Client: The target is ureidoglycolate hydrolase from Comamonadaceae: MPALPTTHWLTVQPLTAESFAPFGQVIECKGHCSFPINGGTCQRYHDLAQPQLRAEGRIGMSLFHAQALPWNLPLQVLERHAYTSQAFVPMGQALPMLVVVAPADVPAYALQPPHVQAFLSDGQQGINLAPGTWHHPLRTLKEGTWLVVDRIAPPGSPVDCEEHDIGNWDLVCAR

The starting nanobody, numbered sequentially along its chain, is: DVQLVESGGGLVQPGGSLRLSCAASESLANIYVLAWYRQGPGEQRELVAVISRKGLAYYADSVKGRFTISRDNAKNMVYLLMSNLRPEDTAVYYCNRFLRGPWGQGTQVTVSS

Folding the sequences together gives this model.
């Protein structure tokens, strides 16, 4: 008998506001009400995501230029930020993103593979991760630039990043 | 805190070969995914190659077919065999856990005639 497979396969769902709701908001026009502004030449999709700040500092906007990573590369780490939401919005082109998350209420020592969910954006969607949500670092399927909105801490502040190594799970997103 | 020390860099002519080595301070059996990165003059650090504990490898398009990543868990070593080197491969090369820091000093590779 050949050796049994040891890879854990993670099912990938479409990214939708309903399915992503435990982890944050999806930033998109599709499926949302809008109203006309500017004399009717513009539709406003109001208040799709709410940045949060839970410690001293301010909300800032940054750019992340990210290399593409393939589907078959095993997941290595989950991280989370207790004092901030974190938004990721594609800029300049469609950028499909593999969003891998786990619930904020699970402490690192209790994380198990069944806690992890994966979503695939359509390339137009952004997300706003709720504070404390476990997530894999930005995993874009196409090289590009992302607008990132999160807390800018005062100088000298403790680092707001908890990491948990999951490399030994051999966890891979199924295509 | 895992320490990874790179070595094996040097000056090589275009078309030449080098093998970079990376010695780990801890057993590699406990480090599931390892990577080589590089940073050229005035450039951002970029991922070059990744290897899982089971030997599954990924390569950046710019090096695919020319570079081979390997690991020897018994010797706590990670290697990058670089073949058919080009001037654009000139960089400081770093070994680390995939998606993790902090960074060591790296090892300089210079490809020129």
């Amino acid at each position: 008998m050949p050796a049994l497979p040891t890879t854990h396969w993670l099912t990938v769902q479409p990214l939708t506001a309903e399915s992503f709701a435990p982890f944050g908001q999806v930033i998109e026009c599709k499926g949302h009400c809008s109203f006309p502004i500017n004399g009717g030449t513009c539709q406003r999709y109001h208040d799709l995501a709410q940045p949060q700040l839970r410690a001293e500092g301010r909300i800032g906007m940054s750019l992340f230029h990210a290399q593409a990573l393939p589907w078959n590369l095993p997941l290595q780490v989950l991280e989370r930020h207790a004092y901030t939401s974190q938004a990721f919005v594609p800029m300049g082109q469609a950028l499909p993103m593999l969003v891998v998350v786990a619930p904020a209420d699970v402490p690192a020592y209790a994380l198990q593979p069944p806690h992890v969910q994966a979503f695939l954006s359509d390339g137009q969607q952004g997300i706003n991760l709720a504070p404390g949500t476990w997530h894999h670092p930005l995993r874009t399927l196409k090289e590009g630039t992302w607008l990132v909105v999160d807390r800018i801490a005062p100088p000298g502040s403790p680092v707001d990043c908890e990491e948990h190594d999951i490399g030994n799970w051999d966890l891979v997103c199924a295509r | 805190d895992v320490q990874l020390v790179e070595s094996g860099g040097g000056l090589v002519q275009p078309g030449g070969s080098l093998r970079l080595s990376c010695a780990a301070s801890e057993s590699l059996a406990n480090i599931y995914v390892l990577a080589w990165y590089r940073q050229g003059p005035g450039e951002q650090r970029e991922l070059v190659a990744v290897i899982s504990r089971k030997g599954l490898a990924y390569y950046a398009d710019s090096v695919k077919g020319r570079f081979t990543i390997s690991r020897d868990n018994a010797k706590n070593m990670v290697y990058l065999l670089m073949s058919n080197l080009r001037p654009e491969d000139t960089a400081v090369y770093y070994c680390n856990r995939f998606l993790r820091g902090p960074w060591g000093q790296g090892t300089q590779v210079t490809v020129s005639s």

Consultant: All the structures and binding outcomes here are computed predictions, not measurements.

Client: The first trial makes F98->Y and R100->E in the binder's CDR3. F98 rests against target L69, L73 and Q76, while R100 forms salt bridges with target E163 and D165. What happens?

Consultant: The pair is expected to reduce affinity sharply, and no reliable binding geometry emerges. Glutamate probably repels the two acidic partners, though its effect cannot be separated from the tyrosine's.

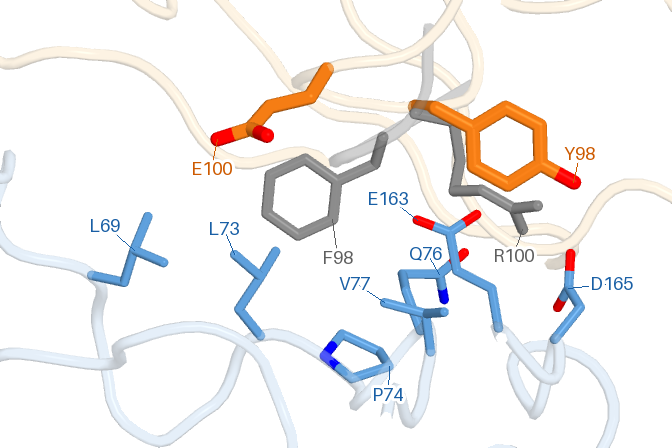
F98->Y and R100->E are overlaid on the parent pose near target L73, E163 and D165, with old side chains gray, new ones orange and target residues blue. In every panel, a dashed line is a polar contact in that particular model; the text counts only contacts that most of the models share.

Client: What about Y58->W, F98->Y, L99->F and R100->D? Binder Y58 lies against target P70, and L99 against target V77.

Consultant: Predicted affinity falls, with the new contacts uncertain. Aspartate would again put a negative charge beside the target's acidic patch.

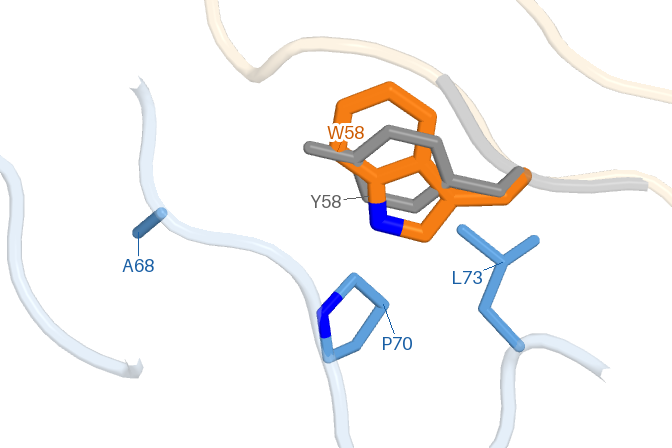
Y58->W is overlaid on the parent pose near target A68, P70 and L73.

Client: In CDR2, K54 forms a salt bridge with target D170. How does K54->Y fare with Y58->D, at the P70 contact?

Consultant: A large loss of affinity is expected. The binder's placement is unclear, but it plausibly suffers from losing both a charge pair and a ring against proline.

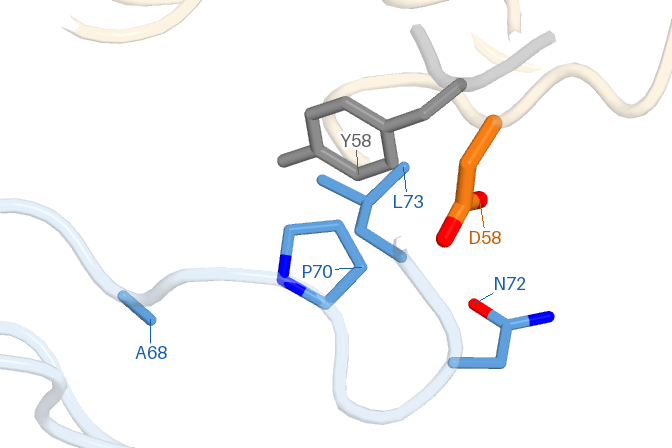
Y58->D is shown with target P70, N72 and L73.

Client: The next trial combines V33->T, V50->W, K54->H and Y58->V. The two original valines touch target Q76 and L73, respectively.

Consultant: This set is expected to reduce affinity. Without a dependable structure, I can only suggest that tryptophan crowds target L73 and histidine poorly replaces lysine's charge.

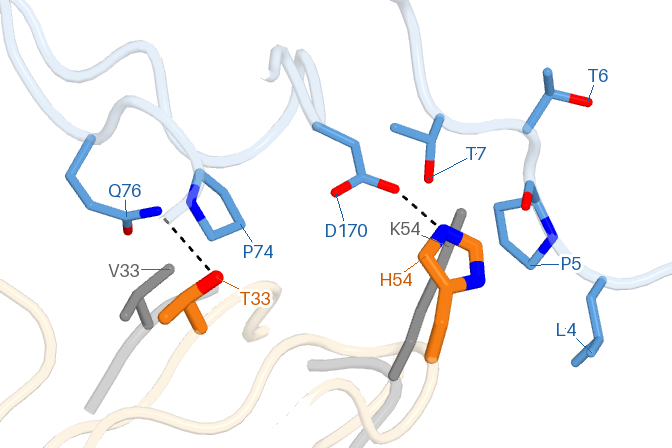
K54->H and V33->T appear with target P5, Q76 and D170.

Client: Suppose F98->H and R100->S replace the ring beside the target's leucines and the arginine at its acidic patch?

Consultant: Modelled affinity drops steeply, and the contacts are unresolved. Neither mutation adds an acid, so losing hydrophobic contact and salt bridges may be damaging enough without repulsion.

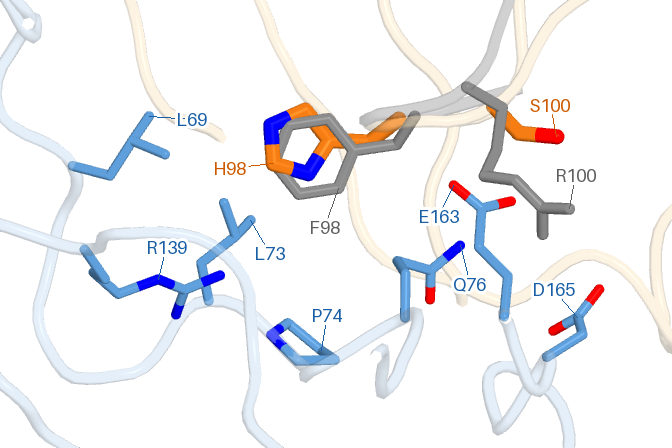
F98->H and R100->S appear with target L69, L73, E163 and D165.

Client: And Y32->V, V33->P, F98->E and R100->N? Besides the contacts already mentioned, this changes Y32 in CDR1, which leans on target G167 and N168.

Consultant: They are expected to reduce affinity greatly, leaving no trustworthy arrangement. Proline removes a backbone hydrogen-bond donor, and glutamate would face leucines, but no single cause is isolated.

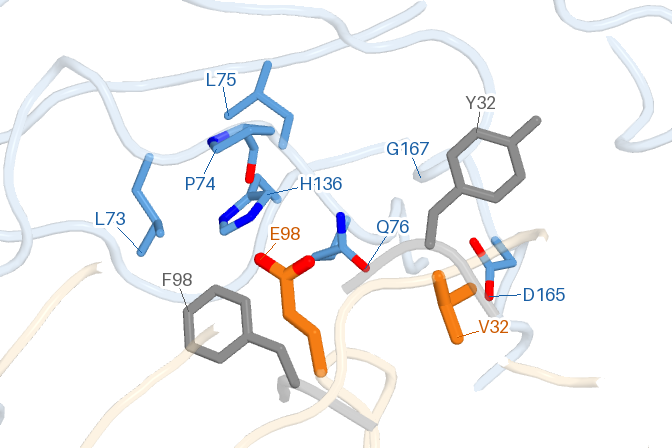
F98->E and Y32->V are overlaid on the parent pose near target L73, Q76 and G167.

Client: What do V33->N and S52->A do? V33 touches target Q76, while S52 in CDR2 has no consistent partner.

Consultant: Together they are expected to enhance affinity, and both enter the parent sequence. N33 hydrogen-bonds to target Q76, and both new residues touch target P74. The amide likely suits glutamine, and the methyl group the proline ring. Elsewhere, binder K54 trades its D170 salt bridge for a hydrogen bond to the target's P5 backbone, L99 shifts from target V77 to Q76, and F98 leaves target L69.

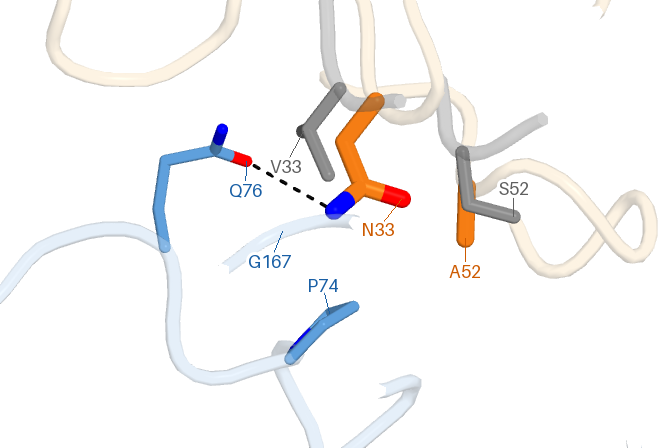
V33->N and S52->A are shown with target P74, Q76 and G167.

Client: Next come V50->A and K54->E. V50 meets target L73, and K54 hydrogen-bonds to target T7 and the P5 backbone.

Consultant: Binding is predicted to be much weaker, with no settled geometry. Alanine may fall short of the leucine, while glutamate would sit near the target's acidic D170.

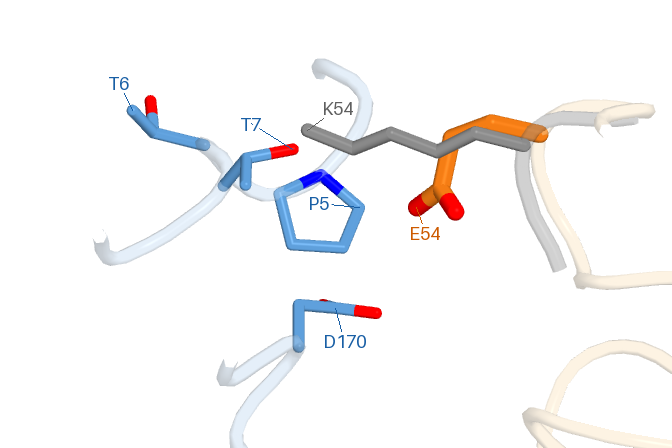
K54->E is overlaid on the parent pose near target P5, T7 and D170.

Client: What if that lysine changes through K54->Y, alongside F98->N? F98 currently contacts target L73 and Q76.

Consultant: Expected affinity falls a long way. The contacts cannot be assigned, but tyrosine may miss lysine's hydrogen bonds, and asparagine offers little hydrophobic surface.

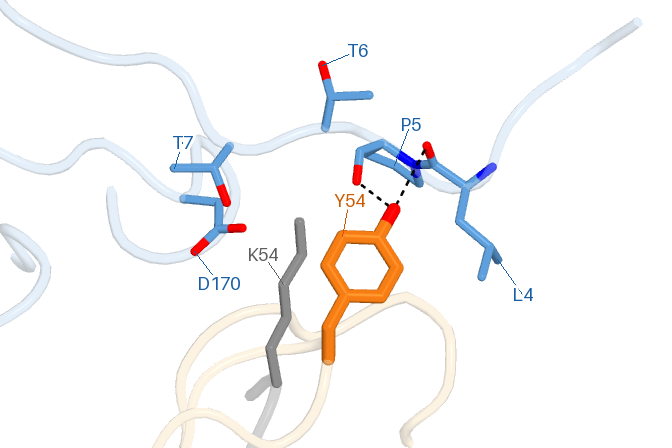
K54->Y is shown with target L4, P5, T7 and D170.

Client: Another trial has Y32->D, A52->S, Y58->R and L99->I. On the target, Y32 touches G167 and N168, A52 touches P74, Y58 meets P70 and L73, and L99 meets Q76.

Consultant: This is expected to reduce affinity substantially, and the binding mode is uncertain. One possibility is that aspartate at binder position 32 sits too near target D170.

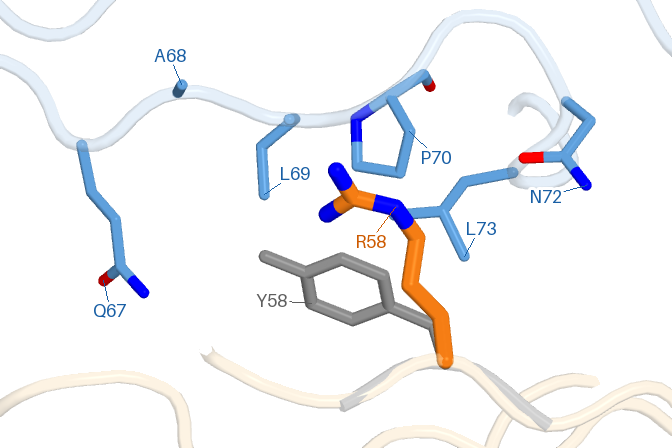
Y58->R is overlaid on the parent pose near target Q67, P70 and L73.

Client: How about Y32->N, L56->Q and L99->W? Y32 and L99 have those same partners, and L56 in CDR2 only grazes target N72.

Consultant: The trio is expected to enhance affinity and joins the parent sequence. N32 touches target P74 and hydrogen-bonds to D170 and the G167 backbone. Q56 hydrogen-bonds to the target's N72 backbone and touches P74, while W99 covers target V77 and P137. The amides probably satisfy exposed polar groups while tryptophan fills a hydrophobic patch, though the credit is shared.

Binder N33 now bonds to the target's P74 backbone, and binder R53 gains contacts with target L4 and N168. Framework L47 loses its backbone hydrogen bond to target Q67.

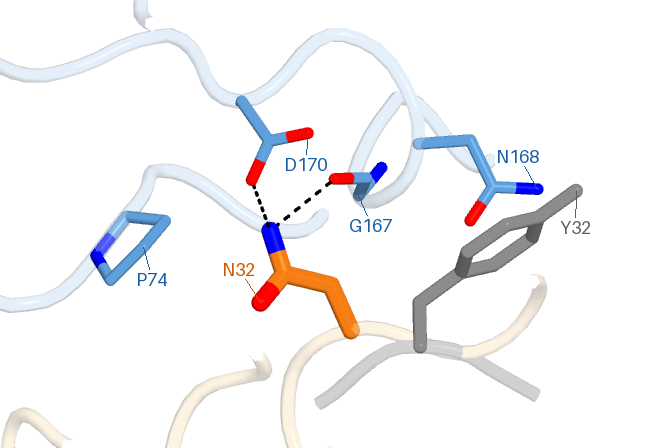
Y32->N is shown with target P74, G167, N168 and D170.

Client: Consider N30->S, R53->S and Y58->H. N30's backbone bonds to target N168. R53 touches target L4 and P5, hydrogen-bonds to N168 and pairs with D170. Y58 bonds to target Q67 and lies against L69 and P70.

Consultant: Predicted affinity is essentially unchanged, so the parent sequence stays. S30 keeps a backbone bond to target N168, H58 still meets target L69 and P70, and S53 merely brushes target L4. Binder K54 regains its salt bridge with target D170, which may offset the arginine's lost contacts.

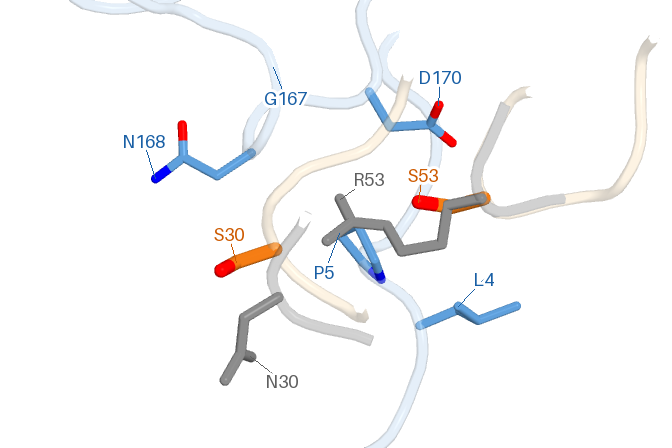
R53->S and N30->S appear with target L4, P5, N168 and D170.

Client: What if R53->S and Y58->H come with L34->V and A57->T instead? L34 has no stable target contact, and A57 just skims target P70.

Consultant: This combination is expected to enhance affinity, and all four mutations are carried forward. H58 keeps the hydrogen bond to target Q67 and the contacts with L69 and P70. S53 and T57 make only glancing contact, and V34 nothing steady, so their own contacts do not explain the gain. CDR1 may settle differently: binder N30 bonds backbone to backbone with target N168, I31's backbone bonds to target Q76, and N33 reaches target L73.

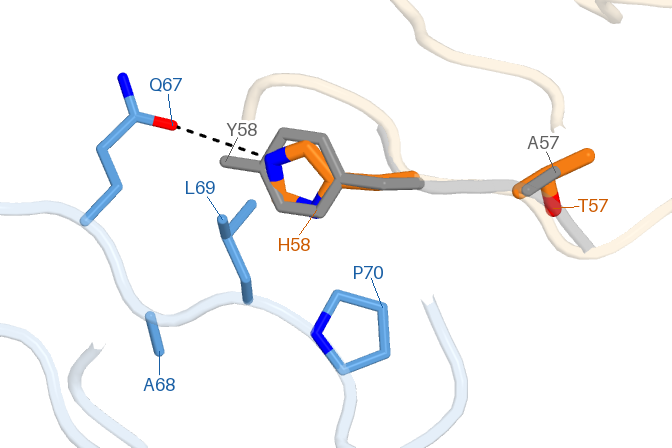
Y58->H and A57->T are shown with target Q67, L69 and P70.

Client: Now take N33->F, K54->R, F98->V and W99->S. N33 bonds to target P74 and Q76, and K54 to target P5, T7 and D170. F98 touches target L69, and W99 covers target V77 and P137.

Consultant: A steep decline in affinity is predicted, without a credible placement. Phenylalanine cannot make asparagine's side-chain hydrogen bonds, and CDR3 loses its two aromatic rings, so the charge-preserving arginine need not be the cause.

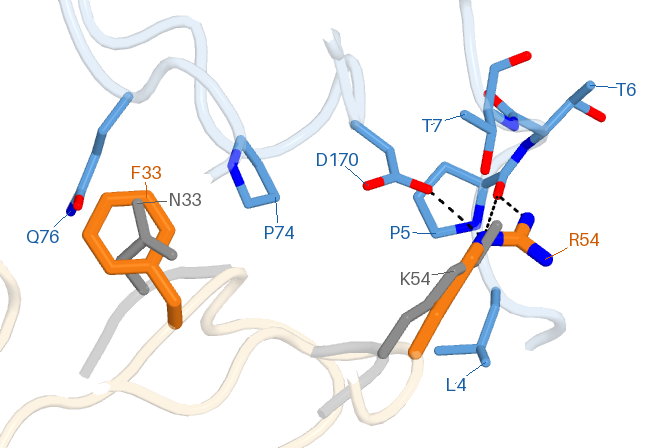
K54->R and N33->F appear with target P5, T7, P74, Q76 and D170.

Client: What follows from S27->Q, N30->S, N32->L and K54->N? S27 has no regular partner, N30 meets target N168, N32 bonds to target G167 and D170, and K54 also engages D170.

Consultant: They are expected to reduce affinity markedly. The new contacts are unknown, but giving up both N32's side-chain hydrogen bonding and K54's charge near target D170 is a likely cost.

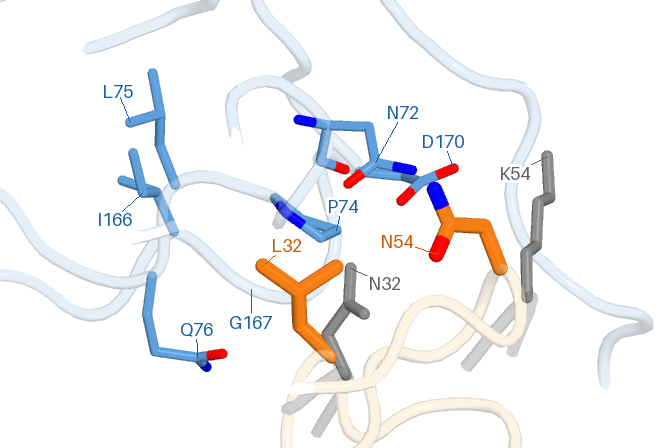
N32->L and K54->N are overlaid on the parent pose near target P74, G167 and D170.

Client: And N32->D, N33->T and H58->M? The asparagines bond to target G167, D170, P74 and Q76, while H58 bonds to target Q67.

Consultant: Computed affinity is far lower. D32 has no lasting target contact, T33 retains only a hydrogen bond to target Q76, and M58 touches target Q67, L69 and P70 without hydrogen bonding. Binder N30 and I31 lose their backbone bonds, and F98 leaves target L69. Repulsion between D32 and target D170 may dislodge CDR1, although the other mutations could contribute.

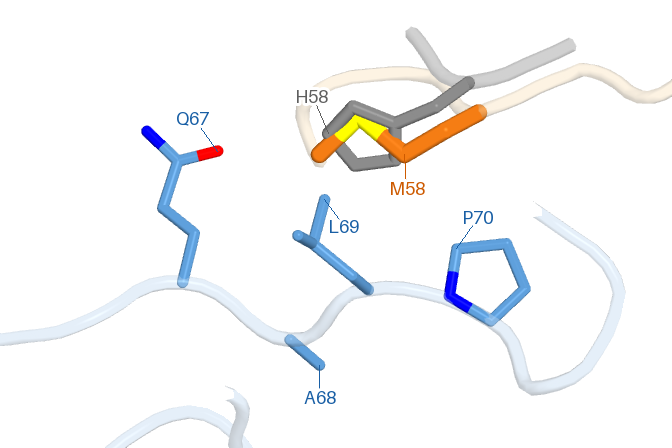
H58->M is shown with target Q67, L69 and P70.

Client: Which design is best overall?

Consultant: The one carrying Y32->N, V33->N, L34->V, S52->A, R53->S, L56->Q, A57->T, Y58->H and L99->W. Together these are expected to enhance affinity greatly over the start, and the interface is confidently modelled. Its sequence is: DVQLVESGGGLVQPGGSLRLSCAASESLANINNVAWYRQGPGEQRELVAVIASKGQTHYADSVKGRFTISRDNAKNMVYLLMSNLRPEDTAVYYCNRFWRGPWGQGTQVTVSS

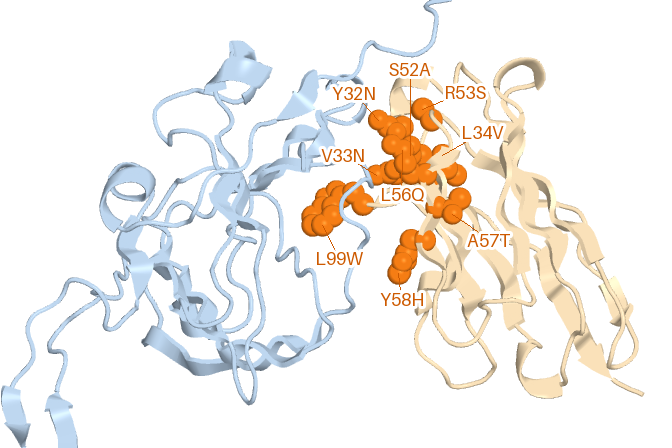
The whole final complex shows the target in pale blue and the binder in pale orange, with side chains that differ from the start as orange spheres.

Client: So what does this target want from a binder?

Consultant: The predictions favor neutral amides at binder positions 32, 33 and 56, hydrogen-bonding to target Q76, D170 and exposed backbone, with support from the CDR1 backbone at 30 and 31. In CDR2 they favor compact V50 and A52 against target L73 and P74, lysine at 54 near target P5, T7 and D170, and a polar ring at 58 beside target Q67 and P70. In CDR3 they favor aromatic F98 and W99 on target L69, V77 and P137, flanked by positive R97 and R100 for target D165 and E163.

They disfavor acids at binder positions 32, 54 and 100, which face the target's own acids. Every variant replacing K54, F98 or R100 is also predicted to bind more weakly, though these mutations always come with others, so each individual preference remains an inference.